# Design review: a nanobody against ribonuclease VapC3

The target is ribonuclease VapC3 from Mycobacterium tuberculosis.

Target sequence: MRASPTSPPEQVVVDASAMVDLLARTSDRCSAVRARLARTAMHAPAHFDAEVLSALGRMQRAGALTVAYVDAALEELRQVPVTRHGLSSLLAGAWSRRDTLRLTDALYVELAETAGLVLLTTDERLARAWPSAHAIG

Starting nanobody, numbered sequentially rather than by an antibody scheme: QVQLVESGGALVQPGGSLRLSCAASGFIYGIFGERWYRQAPGKEREWVAGIRVLIGRPSYEDSVEGRFTISRDDARNTVYLQMNSLKPEDTAVYYCAARAVDEPEKLRDYWGQGTQVTVSS

Here is the predicted structure of the unmutated complex.
Amino acid sequence: MRASPTSPPEQVVVDASAMVDLLARTSDRCSAVRARLARTAMHAPAHFDAEVLSALGRMQRAGALTVAYVDAALEELRQVPVTRHGLSSLLAGAWSRRDTLRLTDALYVELAETAGLVLLTTDERLARAWPSAHAIG
Amino acid sequence: QVQLVESGGALVQPGGSLRLSCAASGFIYGIFGERWYRQAPGKEREWVAGIRVLIGRPSYEDSVEGRFTISRDDARNTVYLQMNSLKPEDTAVYYCAARAVDEPEKLRDYWGQGTQVTVSS
Repeated sequence: MRASPTSPPEQVVVDASAMVDLLARTSDRCSAVRARLARTAMHAPAHFDAEVLSALGRMQRAGALTVAYVDAALEELRQVPVTRHGLSSLLAGAWSRRDTLRLTDALYVELAETAGLVLLTTDERLARAWPSAHAIG
Repeated sequence: QVQLVESGGALVQPGGSLRLSCAASGFIYGIFGERWYRQAPGKEREWVAGIRVLIGRPSYEDSVEGRFTISRDDARNTVYLQMNSLKPEDTAVYYCAARAVDEPEKLRDYWGQGTQVTVSS
């Protein structure tokens, strides 16, 4: 049974931490992330893909994931319907948050604020640093 | 040496329910693209249901939507097909298929041997 086929999906900004938890499946939060994202239209700033790639690469070098696993996870990422937003329009707002957020995190926050969307993350530090971020799990 | 193993096929009356399971029989590093197919006598194999890994959102062939539910147990790398309101037309051998990482540098396609579902009075 499909859930609520007549309702438009919730639009959210998702960060790399949530996607890595979903792809790597090494976190207790994987099921919670899947459930939270199941009926959403996802958005991310364009550096999102680079951050996911980097995190998966670090996990492979640390022995937590295999080369072939990362290959498969990246193909899965390519198929996920995430709307990527260009960075240039986000730079000034991200810069204005420099005293409270790392600049790469600030790009997610700026996108979420300007679009009026919830920011979903599994990074507890980001969730504490930004009151409107929703920590998953 | 890794195999996908289906179970749960049986004879049931119309309107009945069955739950099929599909699990890997050996060690794997990961499994992706889990899906179910079926093949009725004299017909070509047809896709029934599949799960998108990242969002867990299932998809279904039109004739089973609303009656069948695919789900996954991530901890056990097991996928299930819950079949409700079964009809004689659902009689078929059901196969699971998936891609699995069974060696650090290899991703391979696997099919199960199939499990028989028969719906008749």

Every statement about binding is a prediction from a modelled interface, with structures and outcomes alike computed rather than measured.

## The three CDR loops

Step 1 makes G56Q and R57S in CDR2 and R99H and K106Y in CDR3. According to the structural model, they decrease binding relative to the reference, meaning the best design so far, here the starting nanobody. Q56 gains contact with target R34, but H99 loses arginine's salt bridge to target E75, and the I31 backbone loses its hydrogen bond to target R25. These polar losses may outweigh the new packing.

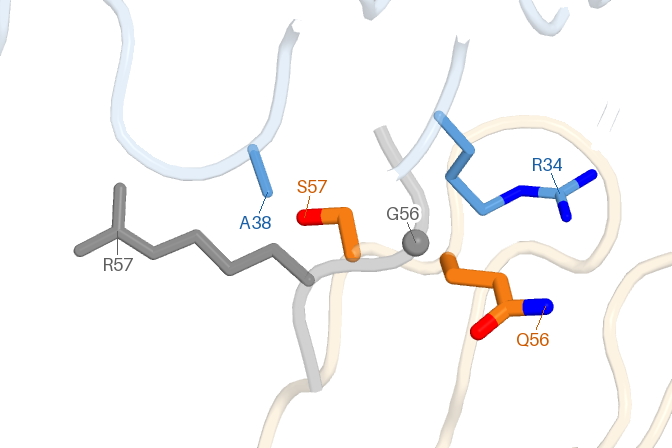
R57S and G56Q near target R34 and A38, with old side chains gray, new ones orange and target residues blue. In every panel, a dashed line is a polar contact in that particular model; the text follows the consensus of the predictions, so the two can differ.

Step 2 combines F32Q, R52F, V53E and I55Q, and the computed verdict is greatly reduced binding. In the reference, F32 lies against target Y69, A72 and E76, and I55 against target M42. The variant has no reliable placement, plausibly in part because both hydrophobic side chains become polar.

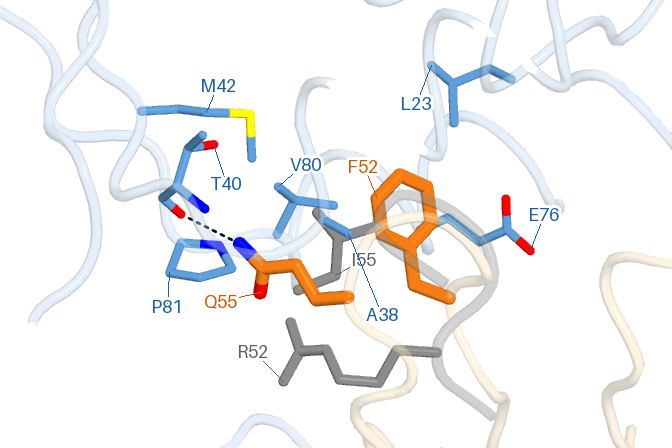
I55Q and R52F with target L23, M42, E76 and V80.

Step 3, with I31D, L54N, V101W and P104R, is worth a look because it severely impairs predicted binding. It replaces the side chains that meet target L22, L23, E76 and V80 (L54), target A68 (V101) and target T66 (P104). With all three loops disturbed and the resulting complex uncertain, no single change can be blamed.

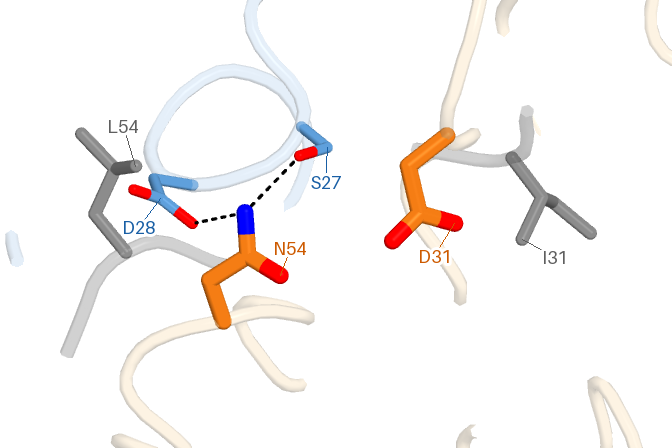
L54N and I31D with target S27 and D28, the old binder overlaid on the new pose.

## CDR2 and the contacts around target T66

I'd call step 4, I55F with E105D, neutral for predicted binding, and the reference stays. The ring at 55 exchanges contact with target M42 for target L22, V80 and P81, apparently an even hydrophobic trade. D105, like the glutamate before it, only grazes the target near A68.

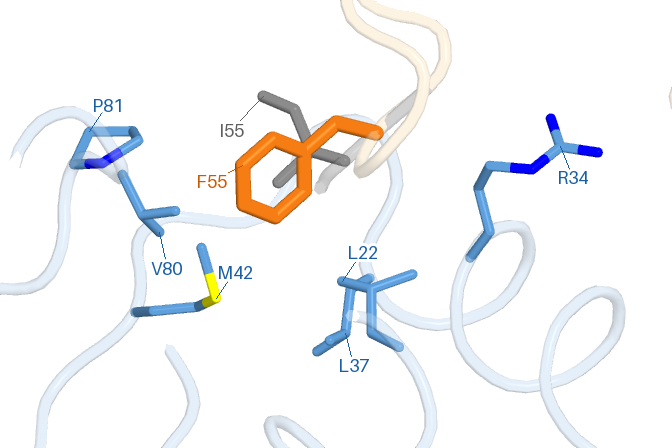
I55F among target L22, M42, V80 and P81.

In step 5, I31Y, G33N, R52V and L107V sharply decrease modelled binding. Apart from the I31 backbone hydrogen bond to target R25, the original residues make only faint contacts, yet the model can no longer place the nanobody with confidence. Altered loop shape is one possible cause.

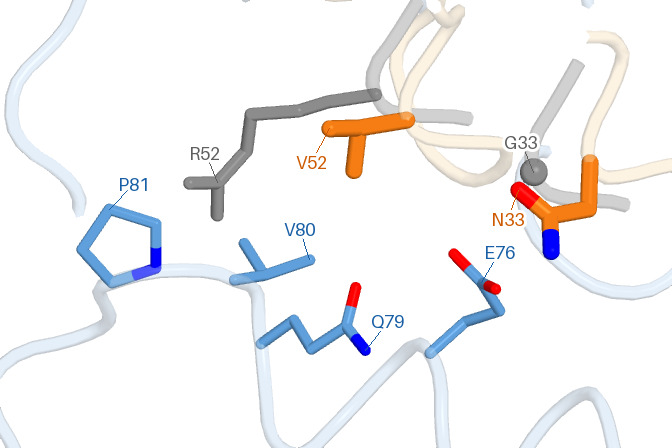
R52V and G33N beside target E76, Q79, V80 and P81.

The predicted verdict on step 6, L54I with E105D, is much weaker binding. Both changes are conservative, although isoleucine moves the side-chain branch closer to the backbone at a position resting on target L22 and L23. No dependable complex emerges, and the contacts do not explain so large a loss.

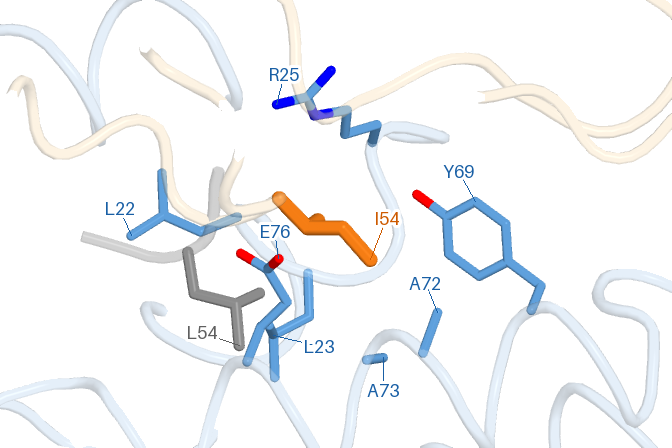
L54I with target L22, L23, R25 and E76, the old binder overlaid on the new pose.

Step 7 pairs Y29N with E105D and deserves a look because it impairs predicted binding. The small asparagine gives up most of tyrosine's contact with target T66, while D105 gains hydrogen bonds to that threonine and the target A68 backbone. F32 also lets go of target Y69, and L54 of target L22. The new polar contacts seem not to repay the lost packing.

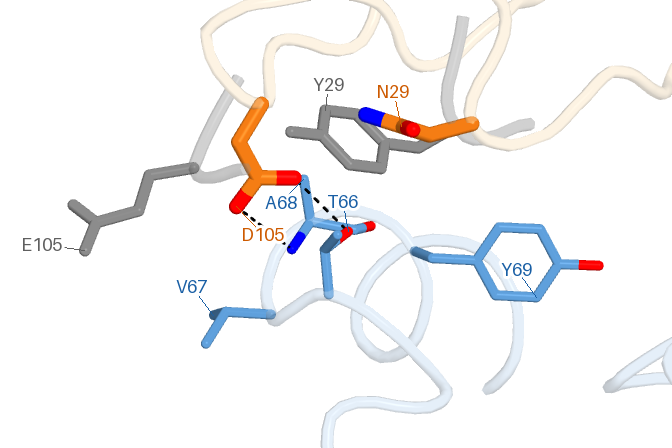
E105D and Y29N along target T66, V67, A68 and Y69.

I'd call step 8, Y29N with I55F, a heavy loser for predicted binding. It replaces the side chains resting on target T66 and M42 and leaves no trustworthy pose. Both designs carrying Y29N do poorly, whereas I55F is tolerated in step 4, so suspicion falls on losing the tyrosine.

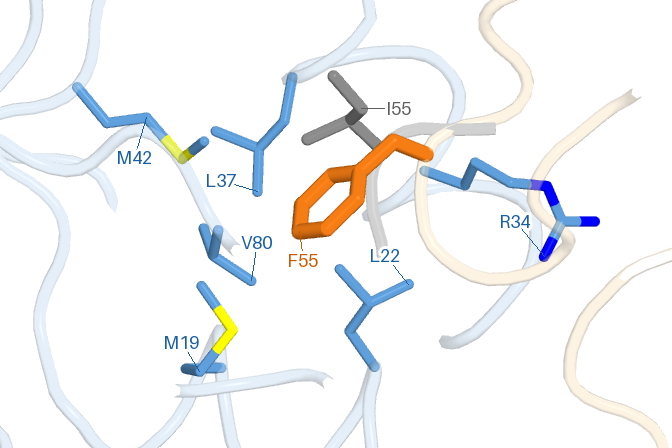
I55F with target M19, L22, M42 and V80.

According to the model, step 9, L54I with K106R, increases binding, and both changes enter the reference. I54 keeps contact with target L22, L23 and E76, drops target V80, and adds backbone hydrogen bonds to target R34 and E76. R106, like lysine, only brushes target A68. A better-seated CDR2 backbone is a tempting explanation, but L54I also appears in step 6, so any benefit appears to depend on context.

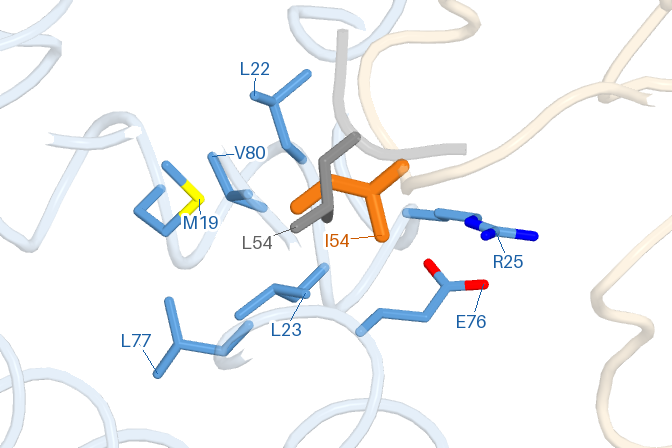
L54I among target L22, L23, R25, E76 and V80.

## The hydrophobic patch, target E76 and the margins

The computed verdict on step 10, which makes R52S, I55F, G56L and E105D, is slightly improved binding, and all four are carried forward. F55 spreads across target M19, L22, L23, E76 and V80, where isoleucine reaches target L22 and M42. The small S52 hydrogen-bonds to target E76, whereas arginine has no steady partner, and L56 leans on target R34.

Nearby, R57 gains hydrogen bonds to the target backbone at L37 and T40, and the V53 backbone bonds to target R34, though I54 loses its bond to target E76. D105 stays peripheral, so fuller CDR2 coverage is the likelier source of the small gain.

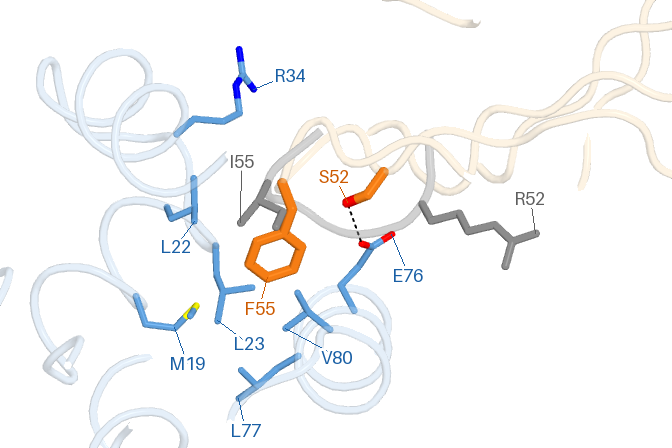
I55F and R52S with target M19, L22, L23, E76 and V80.

Step 11, F32L with I54M, merits attention because it greatly impairs predicted binding. Leucine removes the flat ring lying on target Y69, A72 and E76, and methionine puts a flexible chain where isoleucine meets target L22 and L23. The model finds no convincing arrangement, suggesting that hydrophobicity alone is not enough at one or both positions.

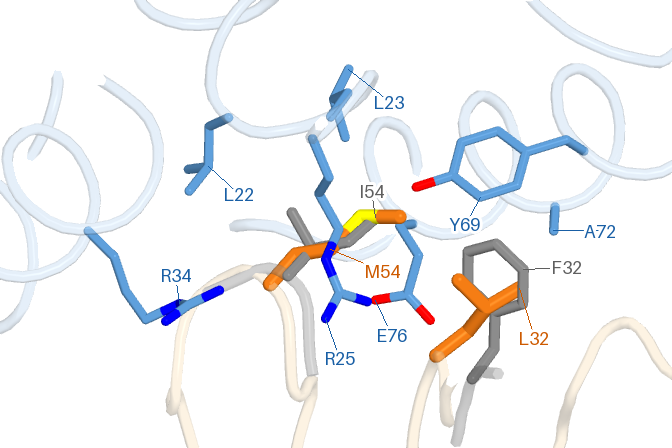
I54M and F32L with target L22, L23, Y69, A72 and E76.

I'd call step 12, P58T with P104S, neutral in the model, and neither is kept. Position 58 has no stable target contact either way. S104 loses proline's contacts with target T66 and A68, but neighbouring D105 picks up packing and a hydrogen bond at target T66, which may compensate.

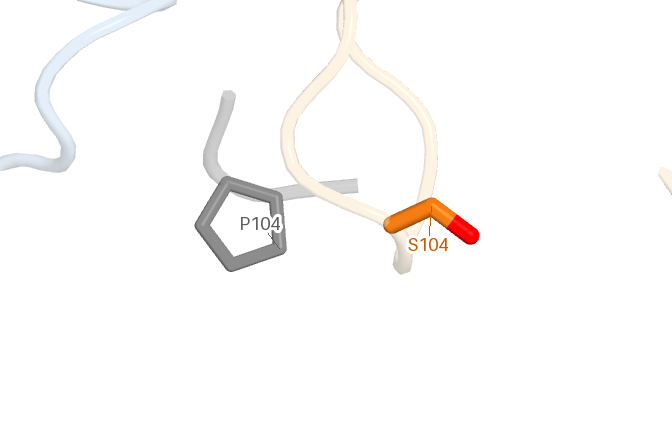
P104S, the old binder overlaid on the new pose, with no target residue close enough to draw.

In step 13, I31E and S52Y strongly decrease modelled binding. I31 sits lightly against target R25, so glutamate might pair with that charge, but no credible complex results. A bulky tyrosine may not fit where S52 bonds to target E76, although the two effects cannot be separated.

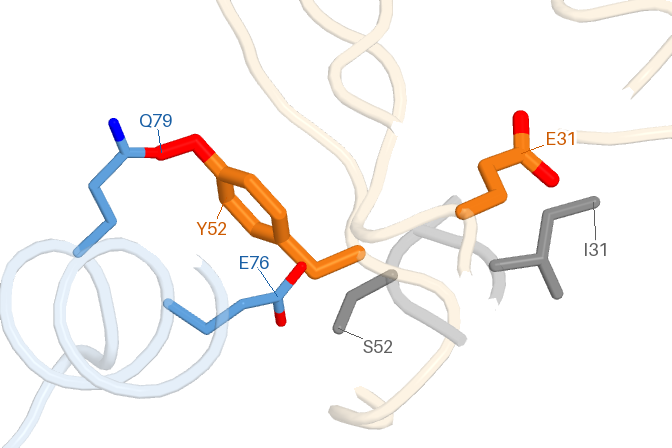
S52Y and I31E with target E76 and Q79.

The predicted verdict on step 14, G33R with S52G, is essentially unchanged binding, so the reference stands. R33 forms salt bridges with target E75 and E76, while G52 gives up serine's hydrogen bond and F55 loses target M19, L23 and E76. Charge pairing appears only to offset those losses.

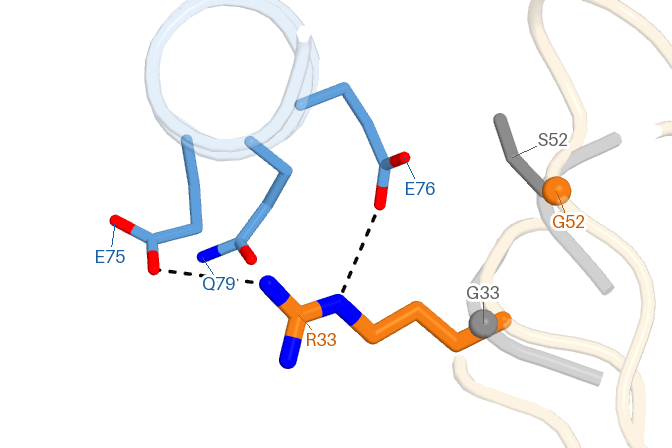
G33R and S52G beside target E75, E76 and Q79.

Step 15 makes I54Y, F55V, L56Y and R57Y, and is worth a look because it hardly moves predicted binding. V55 retains only target L22, but Y56 covers target M19, L22, L37, M42 and V80. Y54 hydrogen-bonds to target R25, and Y57 keeps a bond to the target T40 backbone. The changes are not kept, but they suggest the hydrophobic patch accepts a ring from either 55 or 56.

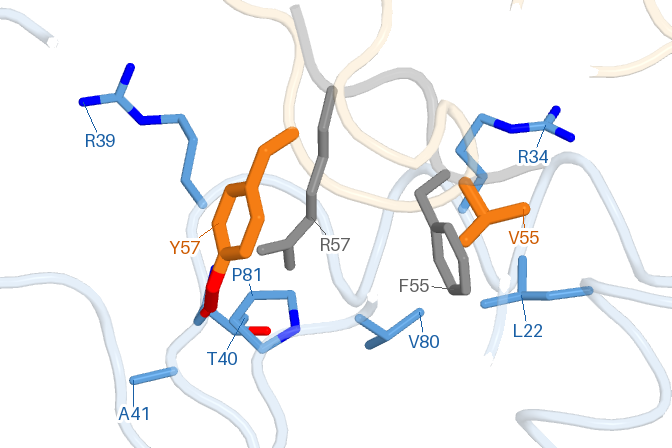
R57Y and F55V with target L22, R39, T40, V80 and P81.

## CDR1 around binder position 33

I'd call step 16, G33T with R108V, a winner for predicted binding, and it becomes the reference. T33, like glycine, only skims target E76, and neither residue at 108 steadily touches the target. The differences lie elsewhere: V101 reaches target Y69, and D105 hydrogen-bonds to target T66 and the target V67 backbone, while P104 loses contacts with target T66 and A68. An indirect shift of CDR3 is plausible, with neither change isolated as its cause.

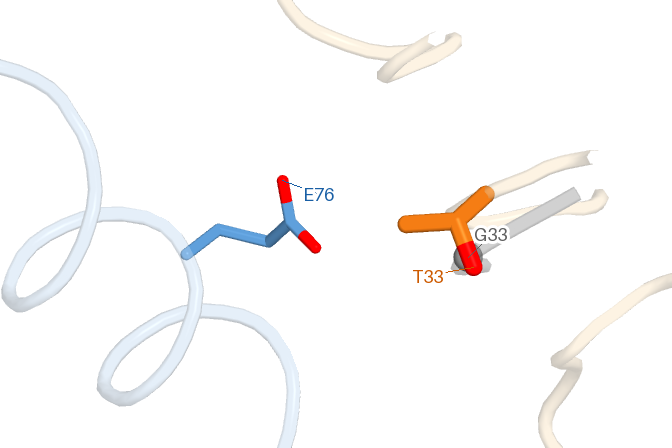
G33T beside target E76.

According to the model, step 17, with Y29D, T33Y, I54L and F55L, decreases binding drastically. It removes the rings that meet target T66 and the patch around target M19, and adds bulk near target E76. Lost packing or crowding could be responsible, but the pose is too uncertain to tell.

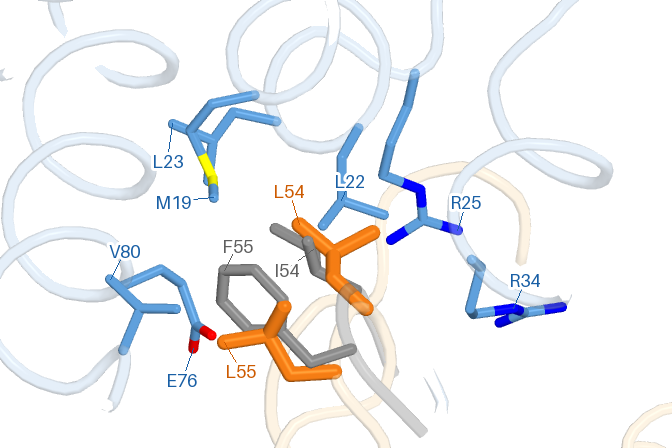
F55L and I54L among target M19, L22, L23, E76 and V80.

The computed verdict on step 18, comprising G30N, T33S, P58T and V108Q, is about the same binding, and none is kept. N30 gains contact with target Y69 as V101 loses it. R99 forms a salt bridge with target E75, while R57 leaves target V80. These exchanges seem to cancel.

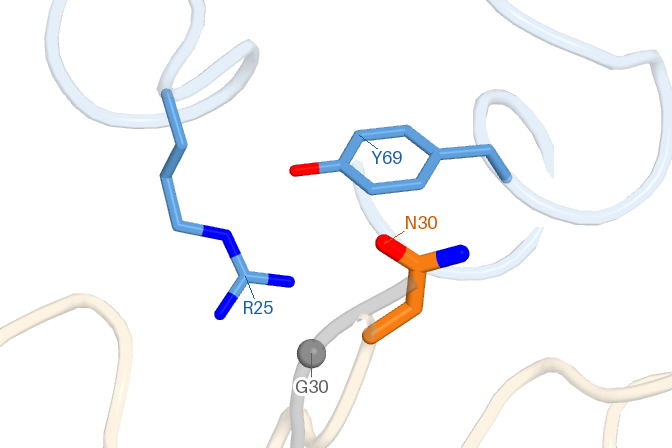
G30N with target R25 and Y69.

Step 19, T33S with E34M, is worth examining because it impairs predicted binding, leaving the reference in place. Neither position engages the target firmly before or after, yet V53 loses its backbone bond to target R34, and R57 and V101 lose target V80 and Y69 respectively, despite new contacts elsewhere. Since T33S is tolerated in step 18, an indirect effect of E34M is the likelier cause.

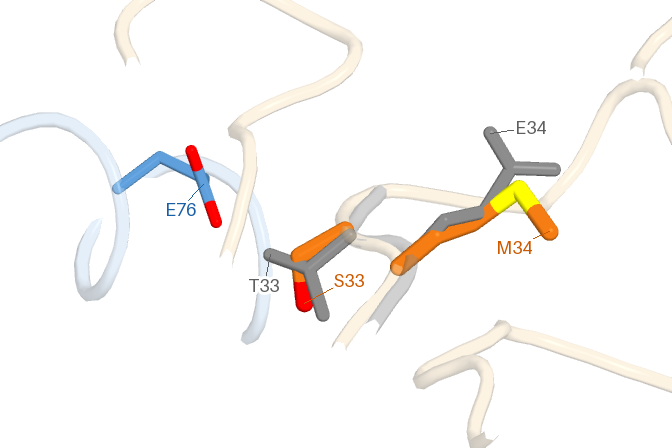
T33S and E34M near target E76.

## The interface as a whole

The best design is the reference from step 16, carrying G33T, R52S, L54I, I55F, G56L, E105D, K106R and R108V. Its predicted binding is far better than that of the starting nanobody, with moderate confidence in the modelled interface.

Final sequence: QVQLVESGGALVQPGGSLRLSCAASGFIYGIFTERWYRQAPGKEREWVAGISVIFLRPSYEDSVEGRFTISRDDARNTVYLQMNSLKPEDTAVYYCAARAVDEPDRLVDYWGQGTQVTVSS

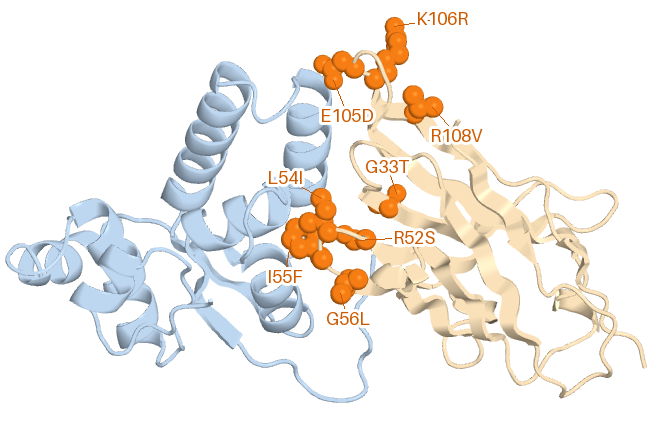
The whole final complex, with the target pale blue, the binder pale orange and side chains that differ from the start as orange spheres.

The predictions favor a hydrophobic CDR2 over target M19, L22, L23 and V80, supplied here by branched I54 and aromatic F55, although a rebuilt loop with a ring at 56 does about as well. Polar contacts surround that patch: S52 bonds to target E76, R57 to the target backbone at L37 and T40, and the V53 backbone to target R34. That arginine also meets nonpolar L56 and forms a salt bridge with framework D74.

Along the stretch from target T66 to E76, the predictions favor aromatic Y29 and F32, nonpolar V101 and L107, and a short hydrogen-bond acceptor at 105, whose engagement depends on the surrounding sequence.

They argue against small polar residues at 29, removing the ring at 32, and replacing I31, though all of this evidence comes from combined changes. Both designs with an aromatic residue at 52 also fare badly, and added salt bridges bring no predicted gain when packing is lost alongside them. Even conservative changes vary with their partners, so the favored course is to preserve hydrophobic coverage and its bordering hydrogen bonds together.